The target was a DUF4180 domain-containing protein from Bacteroidota.

Target sequence: MEIKIHSFNDLQIAEILAEGIVIATIEDGTDLAGTVYYQGVDNLLVYEKNITPAFFDLTTGMAGEILQKFSNFRLRLAIIGDFSTYSGKSIRDFMVESNRTGHIHFVASKAEAIEKLSA

Starting minibinder sequence: GLTDEEFERLFDAAVDEVEADVKAGKLDAEELKRSGPLGVLFAAKEPLERVAKKYGVKGEDLQKLIAMAVEGRKRLFEKVKRKI

Predicted starting complex, target first:
Amino acid sequence: MEIKIHSFNDLQIAEILAEGIVIATIEDGTDLAGTVYYQGVDNLLVYEKNITPAFFDLTTGMAGEILQKFSNFRLRLAIIGDFSTYSGKSIRDFMVESNRTGHIHFVASKAEAIEKLSA
Amino acid sequence: GLTDEEFERLFDAAVDEVEADVKAGKLDAEELKRSGPLGVLFAAKEPLERVAKKYGVKGEDLQKLIAMAVEGRKRLFEKVKRKI
């Protein structure tokens, strides 16, 4: 796992670069949040491919738990992936609401992630 | 770089700085005890930075010290809890 820091004026974003799953458990999400926080960076960019599919299954409760921890510590997250393939109403409504509230963004590209985290 | 023993001393110095912040009223002891490892980890950021600055810890040594705190947050919590 590599952490690449991007700086844009007053904004710093930690991009997570990895070959495999980085967030497999709630504790993995917590470890990552702590590491990013200690870098003095409160914006995190993670790829969908580096997150366990269980995160995107709302019946596991995993997404809610991890996102609550990020919110509690005022950490902002952008998840980059192809979310057009998710057709279930619950997951679609969750992603729409999350994008609307602005703490967590489900986006299609790194450029979009940076744009949303910069707002 | 620093030896393992030097890193351990820096880790313990950060614990002492968390205790100092509690004694100064900057942190609440009962809230820290209830917050668990994650809450103590967040509270220890400024204490750890002060220790790093005091002893000139930077670059890769600073990254190792940070990793030690994050990965060892349960141990950090237990050490802080004993002091407060």

None of these binders was made or tested, so all structures and binding outcomes are predictions.

## Step 1: Leu38

The starting design was the first template, meaning the best design so far. The edit changed binder leucine 38 to arginine in helix 3, where the leucine lay against target Thr30 and Phe73. Taken on its own, it was predicted to disfavor binding and was dropped. The variant could not be placed reliably on the target, possibly because a charged group suited this largely nonpolar patch poorly.

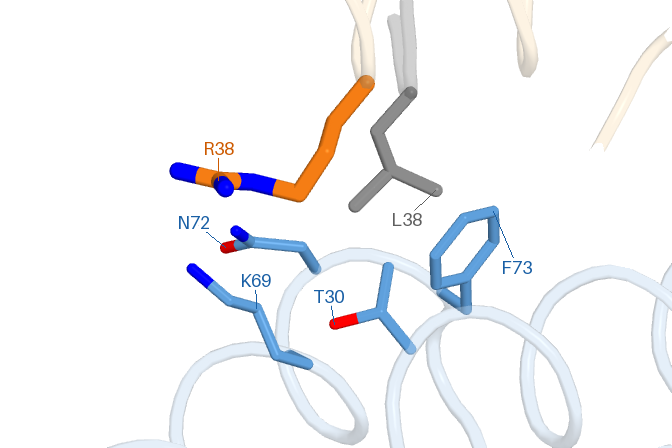
Leucine 38 to arginine, with the old side chain gray, the new one orange, and target Thr30, Lys69, Asn72 and Phe73 blue. Here and below, any dashes link polar atoms that lie close in one sampled model; some don't hold up in repeat predictions, and the text doesn't count them.

## Step 2: Gln63

In helix 4, changing glutamine 63 to isoleucine replaced a residue that hydrogen-bonded to target Gln39. Predicted affinity went down, and the template stayed. No dependable binding geometry emerged. An isoleucine side chain cannot hydrogen-bond, and its branched shape may have fitted badly here.

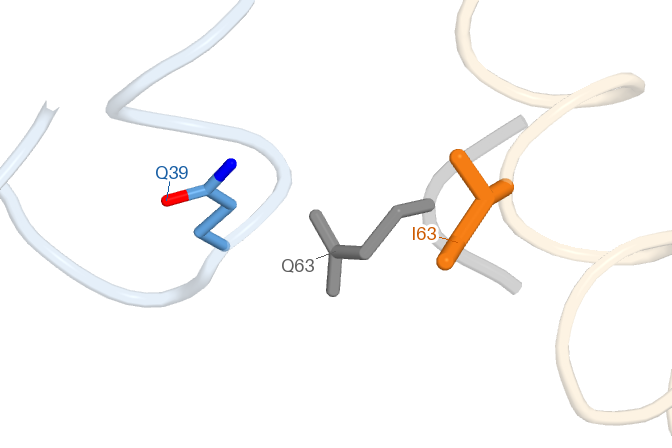
Glutamine 63 to isoleucine, with target Gln39.

## Step 3: Val70

This step changed valine 70 to asparagine in helix 4, where the valine rested on target Asp31. Benchmarked against the template, the variant ranked about equally for predicted binding and was not kept. Asn70 touched target Gly34 and hydrogen-bonded to target Thr35 and the Asp31 backbone. Binder Arg73 gained packing against that aspartate, while binder Gln63 lost its bond to target Gln39. The gains and losses may have cancelled.

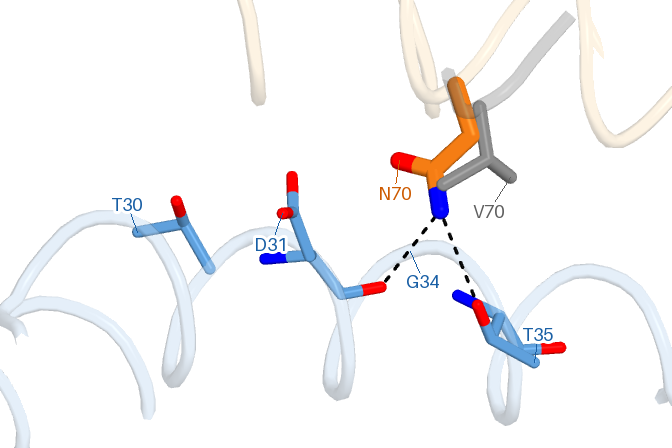
Valine 70 to asparagine, with target Thr30, Asp31, Gly34 and Thr35.

## Step 4: Ala44

The edit was alanine 44 to lysine, at a helix 3 position that only grazed target Tyr38. Modelled binding was diminished, so alanine stayed. The variant had no convincing placement on the target, although a long side chain may simply have lacked room beside the tyrosine.

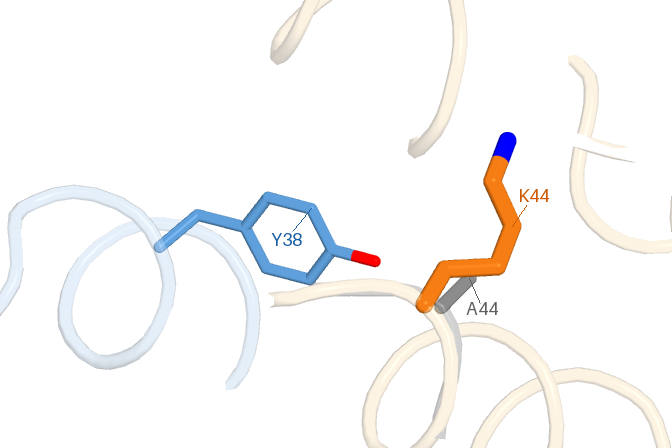
Alanine 44 to lysine, laid onto the template's pose, with target Tyr38.

## Step 5: Glu71

Changing glutamate 71 to lysine reversed the charge of a helix 4 residue that had no lasting contact with the target. The predicted binding outlook was strongly positive, and the variant became the template. Lys71 formed a salt bridge with target Asp31, against which binder Arg73 also gained packing. Replacing a negative charge with a positive one near this acidic patch probably turned repulsion into attraction. The gain came despite the loss of the hydrogen bond between binder Gln63 and target Gln39.

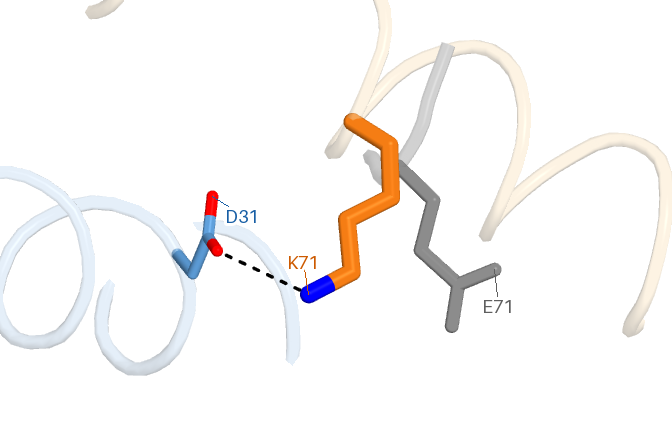
Glutamate 71 to lysine, with target Asp31.

## Step 6: Gly72

The next edit, glycine 72 to asparagine, also fell on a helix 4 residue without a consistent target partner. By itself, it was predicted to disfavor binding and was set aside. Asn72 found no partner either, and binder Leu48 lost contact with target Tyr38. The added side chain may have disturbed the binder's own packing, but the contacts gave no direct explanation.

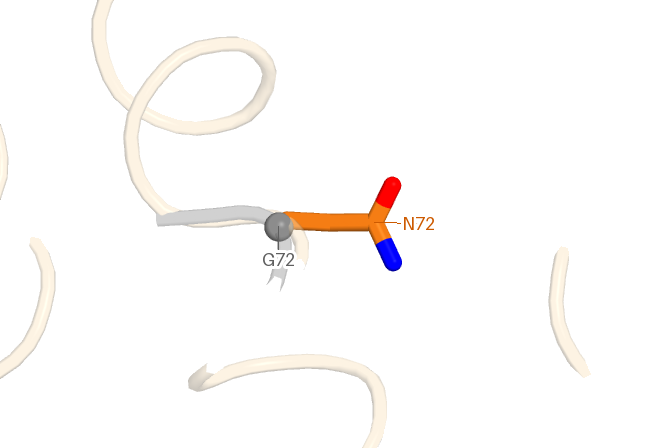
Glycine 72 to asparagine, with no target residue near enough to draw.

## Step 7: Arg73

This step changed arginine 73 to tyrosine in helix 4. The arginine formed salt bridges with target Glu27 and Asp31, hydrogen-bonded to target Thr30 and the Glu27 backbone, and lay against Thr30 and Asp31. Predicted affinity went down sharply, and arginine was retained. No reliable complex was obtained. A neutral ring presumably could not replace a positive group that engaged both acids at once.

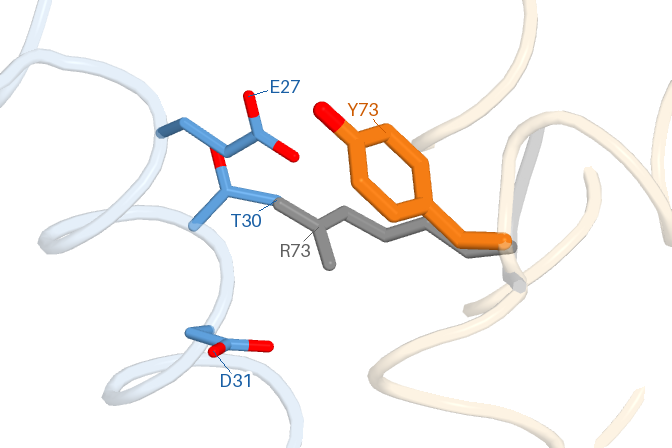
Arginine 73 to tyrosine, with target Glu27, Thr30 and Asp31.

## Step 8: Lys45

In helix 3, the edit was lysine 45 to methionine. The lysine lay across target Tyr37 and Tyr38 and made a backbone hydrogen bond to the latter. Against the template, the variant ranked far lower for predicted binding and was discarded. Its position on the target was uncertain. Methionine offers a similarly long, flexible chain, which suggested that the positive tip of lysine mattered too.

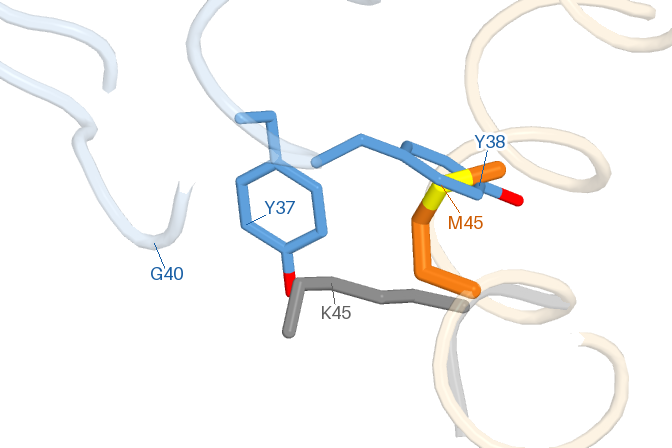
Lysine 45 to methionine, laid onto the template's pose, with target Tyr37, Tyr38 and Gly40.

## Step 9: Lys71

Changing lysine 71 to glycine removed a helix 4 side chain that formed a salt bridge with target Asp31. Computed binding was greatly diminished, and Lys71 stayed. The variant settled into no trustworthy arrangement. Together with step 5, this suggested that the positive charge was useful beyond merely removing glutamate, though glycine may also have loosened the helix.

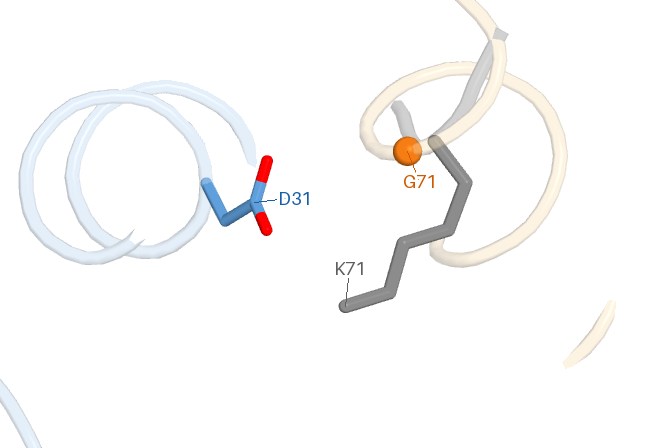
Lysine 71 to glycine, with target Asp31.

## Step 10: Leu48

The edit changed leucine 48 to phenylalanine in helix 3, where the leucine touched target Tyr38. The predicted binding outlook was positive, and Phe48 joined Lys71 in the template.

Phe48 kept the contact with target Tyr38, which binder Ala69 now also reached. Binder Phe42 gained a backbone hydrogen bond to target Tyr37 but lost contact with target Ala33 and Leu75. Binder Gln63 regained its bond to target Gln39, while binder Arg73 lost its bond to the target Glu27 backbone. The aromatic ring probably fitted the tyrosine better and adjusted how both helices sat around it.

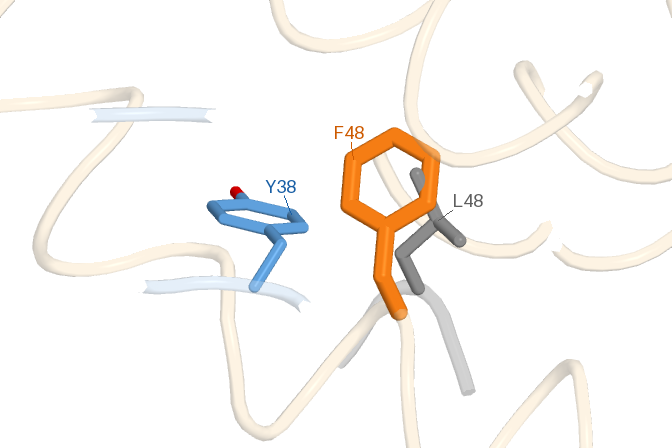
Leucine 48 to phenylalanine, with target Tyr38.

## Step 11: Ala44

This step changed alanine 44 to methionine in helix 3, at the fringe of contact with target Tyr38. Taken alone, the edit was predicted to disfavor binding strongly and was not carried forward. Met44 still only brushed the tyrosine, and binder Ala69 lost its contact with it. As with lysine here, extra bulk may have crowded the neighboring residues without adding useful contact.

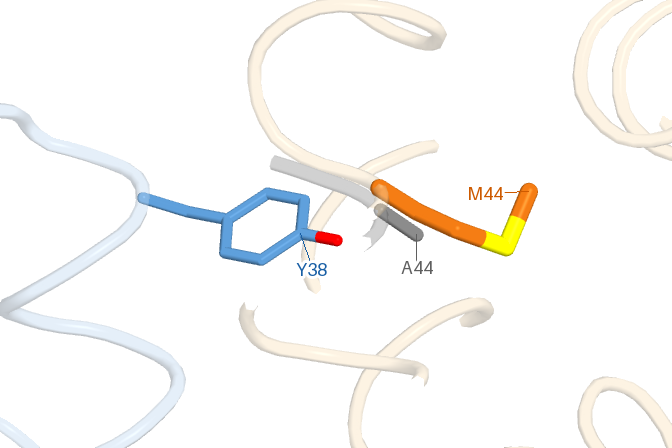
Alanine 44 to methionine, with target Tyr38.

## Step 12: Phe42

The edit was phenylalanine 42 to isoleucine in helix 3. The phenylalanine contacted target Tyr37, Phe73 and Arg74, with a backbone hydrogen bond to Tyr37. Predicted affinity went up, and Ile42 entered the template. It kept the bond and both aromatic contacts while trading target Arg74 for Asn72, and binder Leu38 lost contact with target Thr30. The more compact hydrophobic side chain may have nested better against the target's rings.

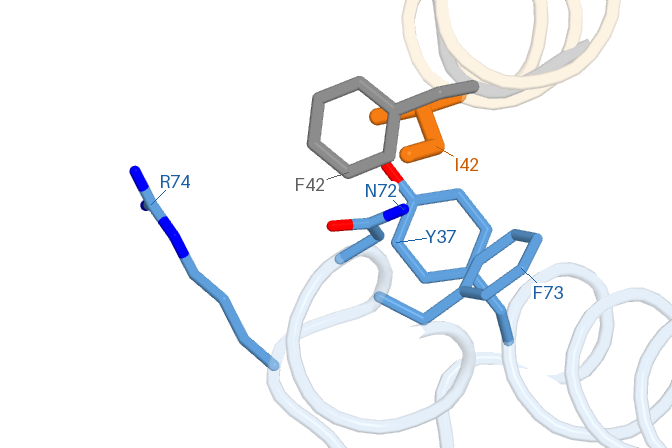
Phenylalanine 42 to isoleucine, with target Tyr37, Asn72, Phe73 and Arg74.

## Step 13: Lys45

Changing lysine 45 to glutamate reversed the charge of the helix 3 residue spanning target Tyr37 and Tyr38. Compared with the template, the variant ranked far lower for predicted binding and was dropped. Glu45 kept the packing and the backbone hydrogen bond, but binder Ile42 lost its bond to target Tyr37, and binder Arg73 no longer rested on target Thr30. With the methionine result, this pointed to a preference for positive charge, perhaps because the target is acidic overall.

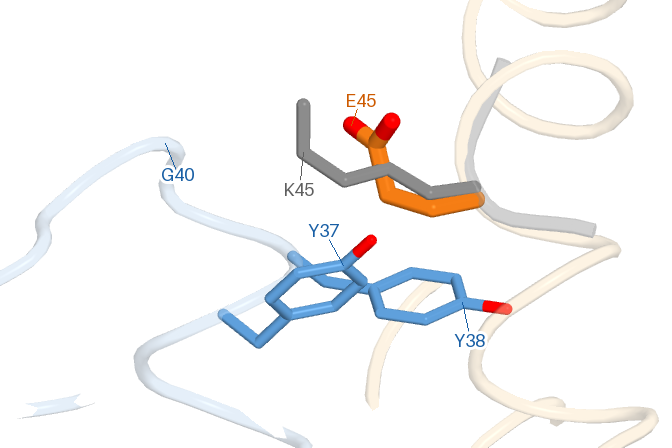
Lysine 45 to glutamate, with target Tyr37, Tyr38 and Gly40.

## Step 14: Gln63

In helix 4, glutamine 63 to threonine shortened the side chain that hydrogen-bonded to target Gln39. Modelled binding was greatly diminished, so glutamine stayed. Thr63 made no persistent target contact, the binder shifted, and its Ile42 lost the backbone bond to target Tyr37. Threonine and isoleucine both branch near the backbone and lack glutamine's reach. Shape or helix stability may have mattered alongside the glutamine's hydrogen bond, which had disappeared in steps 3 and 5 with no net penalty.

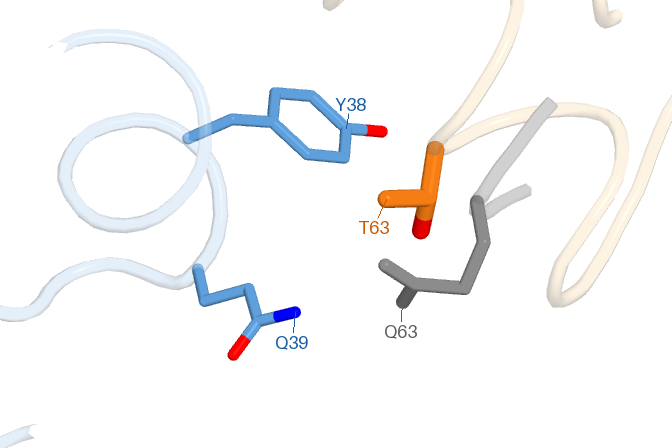
Glutamine 63 to threonine, with target Tyr38 and Gln39.

## Step 15: Ile66

This step changed isoleucine 66 to lysine in helix 4, where the isoleucine sat against target Thr35 and Tyr38. The predicted binding outlook was negative, and the template was unchanged. Lys66 still touched the tyrosine and hydrogen-bonded to its backbone, but no longer met Thr35. Binder Val70 gained contact with target Tyr38, while binder Arg73 lost packing against target Thr30. The new bond probably did not repay the cost of partly burying a charge.

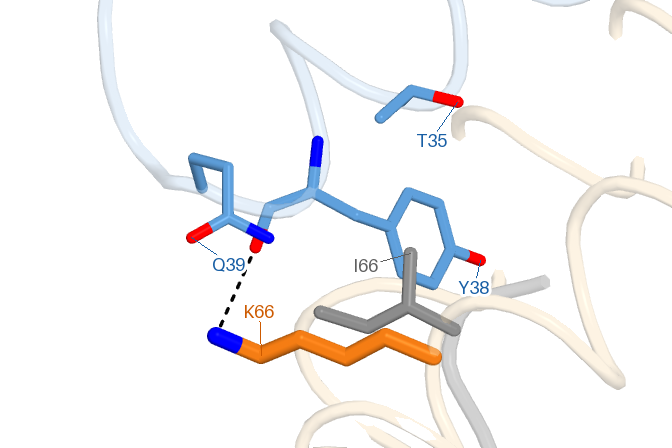
Isoleucine 66 to lysine, with target Thr35, Tyr38 and Gln39.

## Step 16: Leu41

The edit was leucine 41 to tryptophan in helix 3. The leucine contacted target Tyr38 and Phe73 and made a backbone hydrogen bond to the tyrosine. On its own, the edit was predicted to disfavor binding strongly, and leucine was kept. No well-defined complex resulted, plausibly because tryptophan was too large for the space.

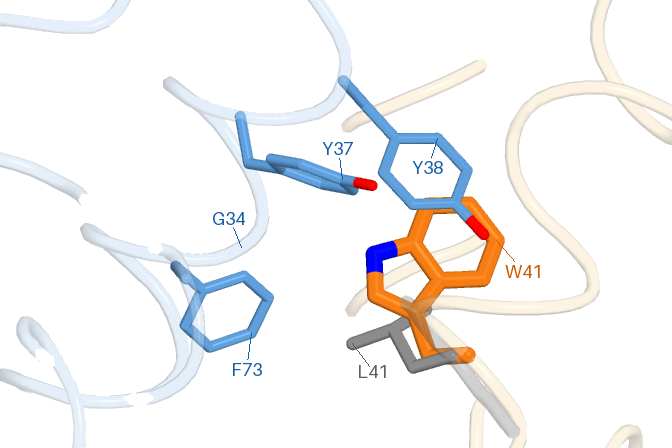
Leucine 41 to tryptophan, laid onto the template's pose, with target Gly34, Tyr37, Tyr38 and Phe73.

## The best design

The best design combined glutamate 71 to lysine, leucine 48 to phenylalanine and phenylalanine 42 to isoleucine. It ranked far above the start for predicted binding, and its interface was modelled with confidence.

Final sequence: GLTDEEFERLFDAAVDEVEADVKAGKLDAEELKRSGPLGVLIAAKEPFERVAKKYGVKGEDLQKLIAMAVKGRKRLFEKVKRKI

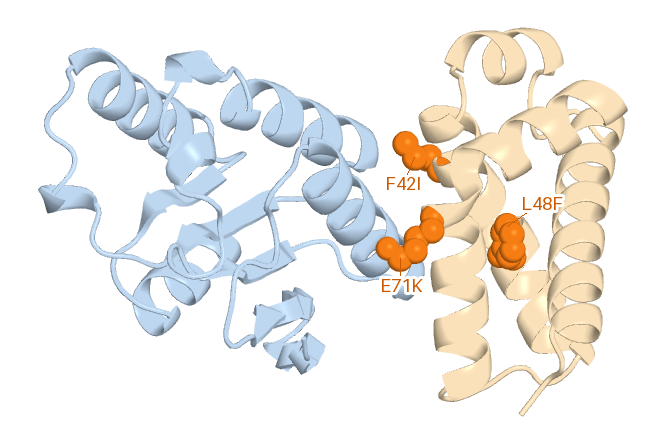
The whole final complex, with the target pale blue, the binder pale orange, and side chains that differ from the start as orange spheres.

## What this target wants from a binder

The predictions favored close hydrophobic packing around target Tyr37, Tyr38 and Phe73. Binder Leu41, Lys45, Phe48, Ile66 and Ala69 surrounded target Tyr38, while binder Leu38 and Ile42 covered target Asn72 and Phe73. The preferred size depended on the binder position: an aromatic ring did better at 48, and medium aliphatic side chains at 41 and 42.

They also favored positive charge facing the target's acidic patch, with binder Arg73 pairing with target Glu27 and Asp31, and binder Lys71 with target Asp31. Elsewhere on the binder, lysine was preferred at 45 and the long, polar glutamine at 63, while position 70 accepted valine or asparagine.

The predictions argued against positive charge at binder positions 38 and 66, added bulk at 41, 44 and 72, short branched side chains at 63, and removal of the positive charge at 45, 71 or 73.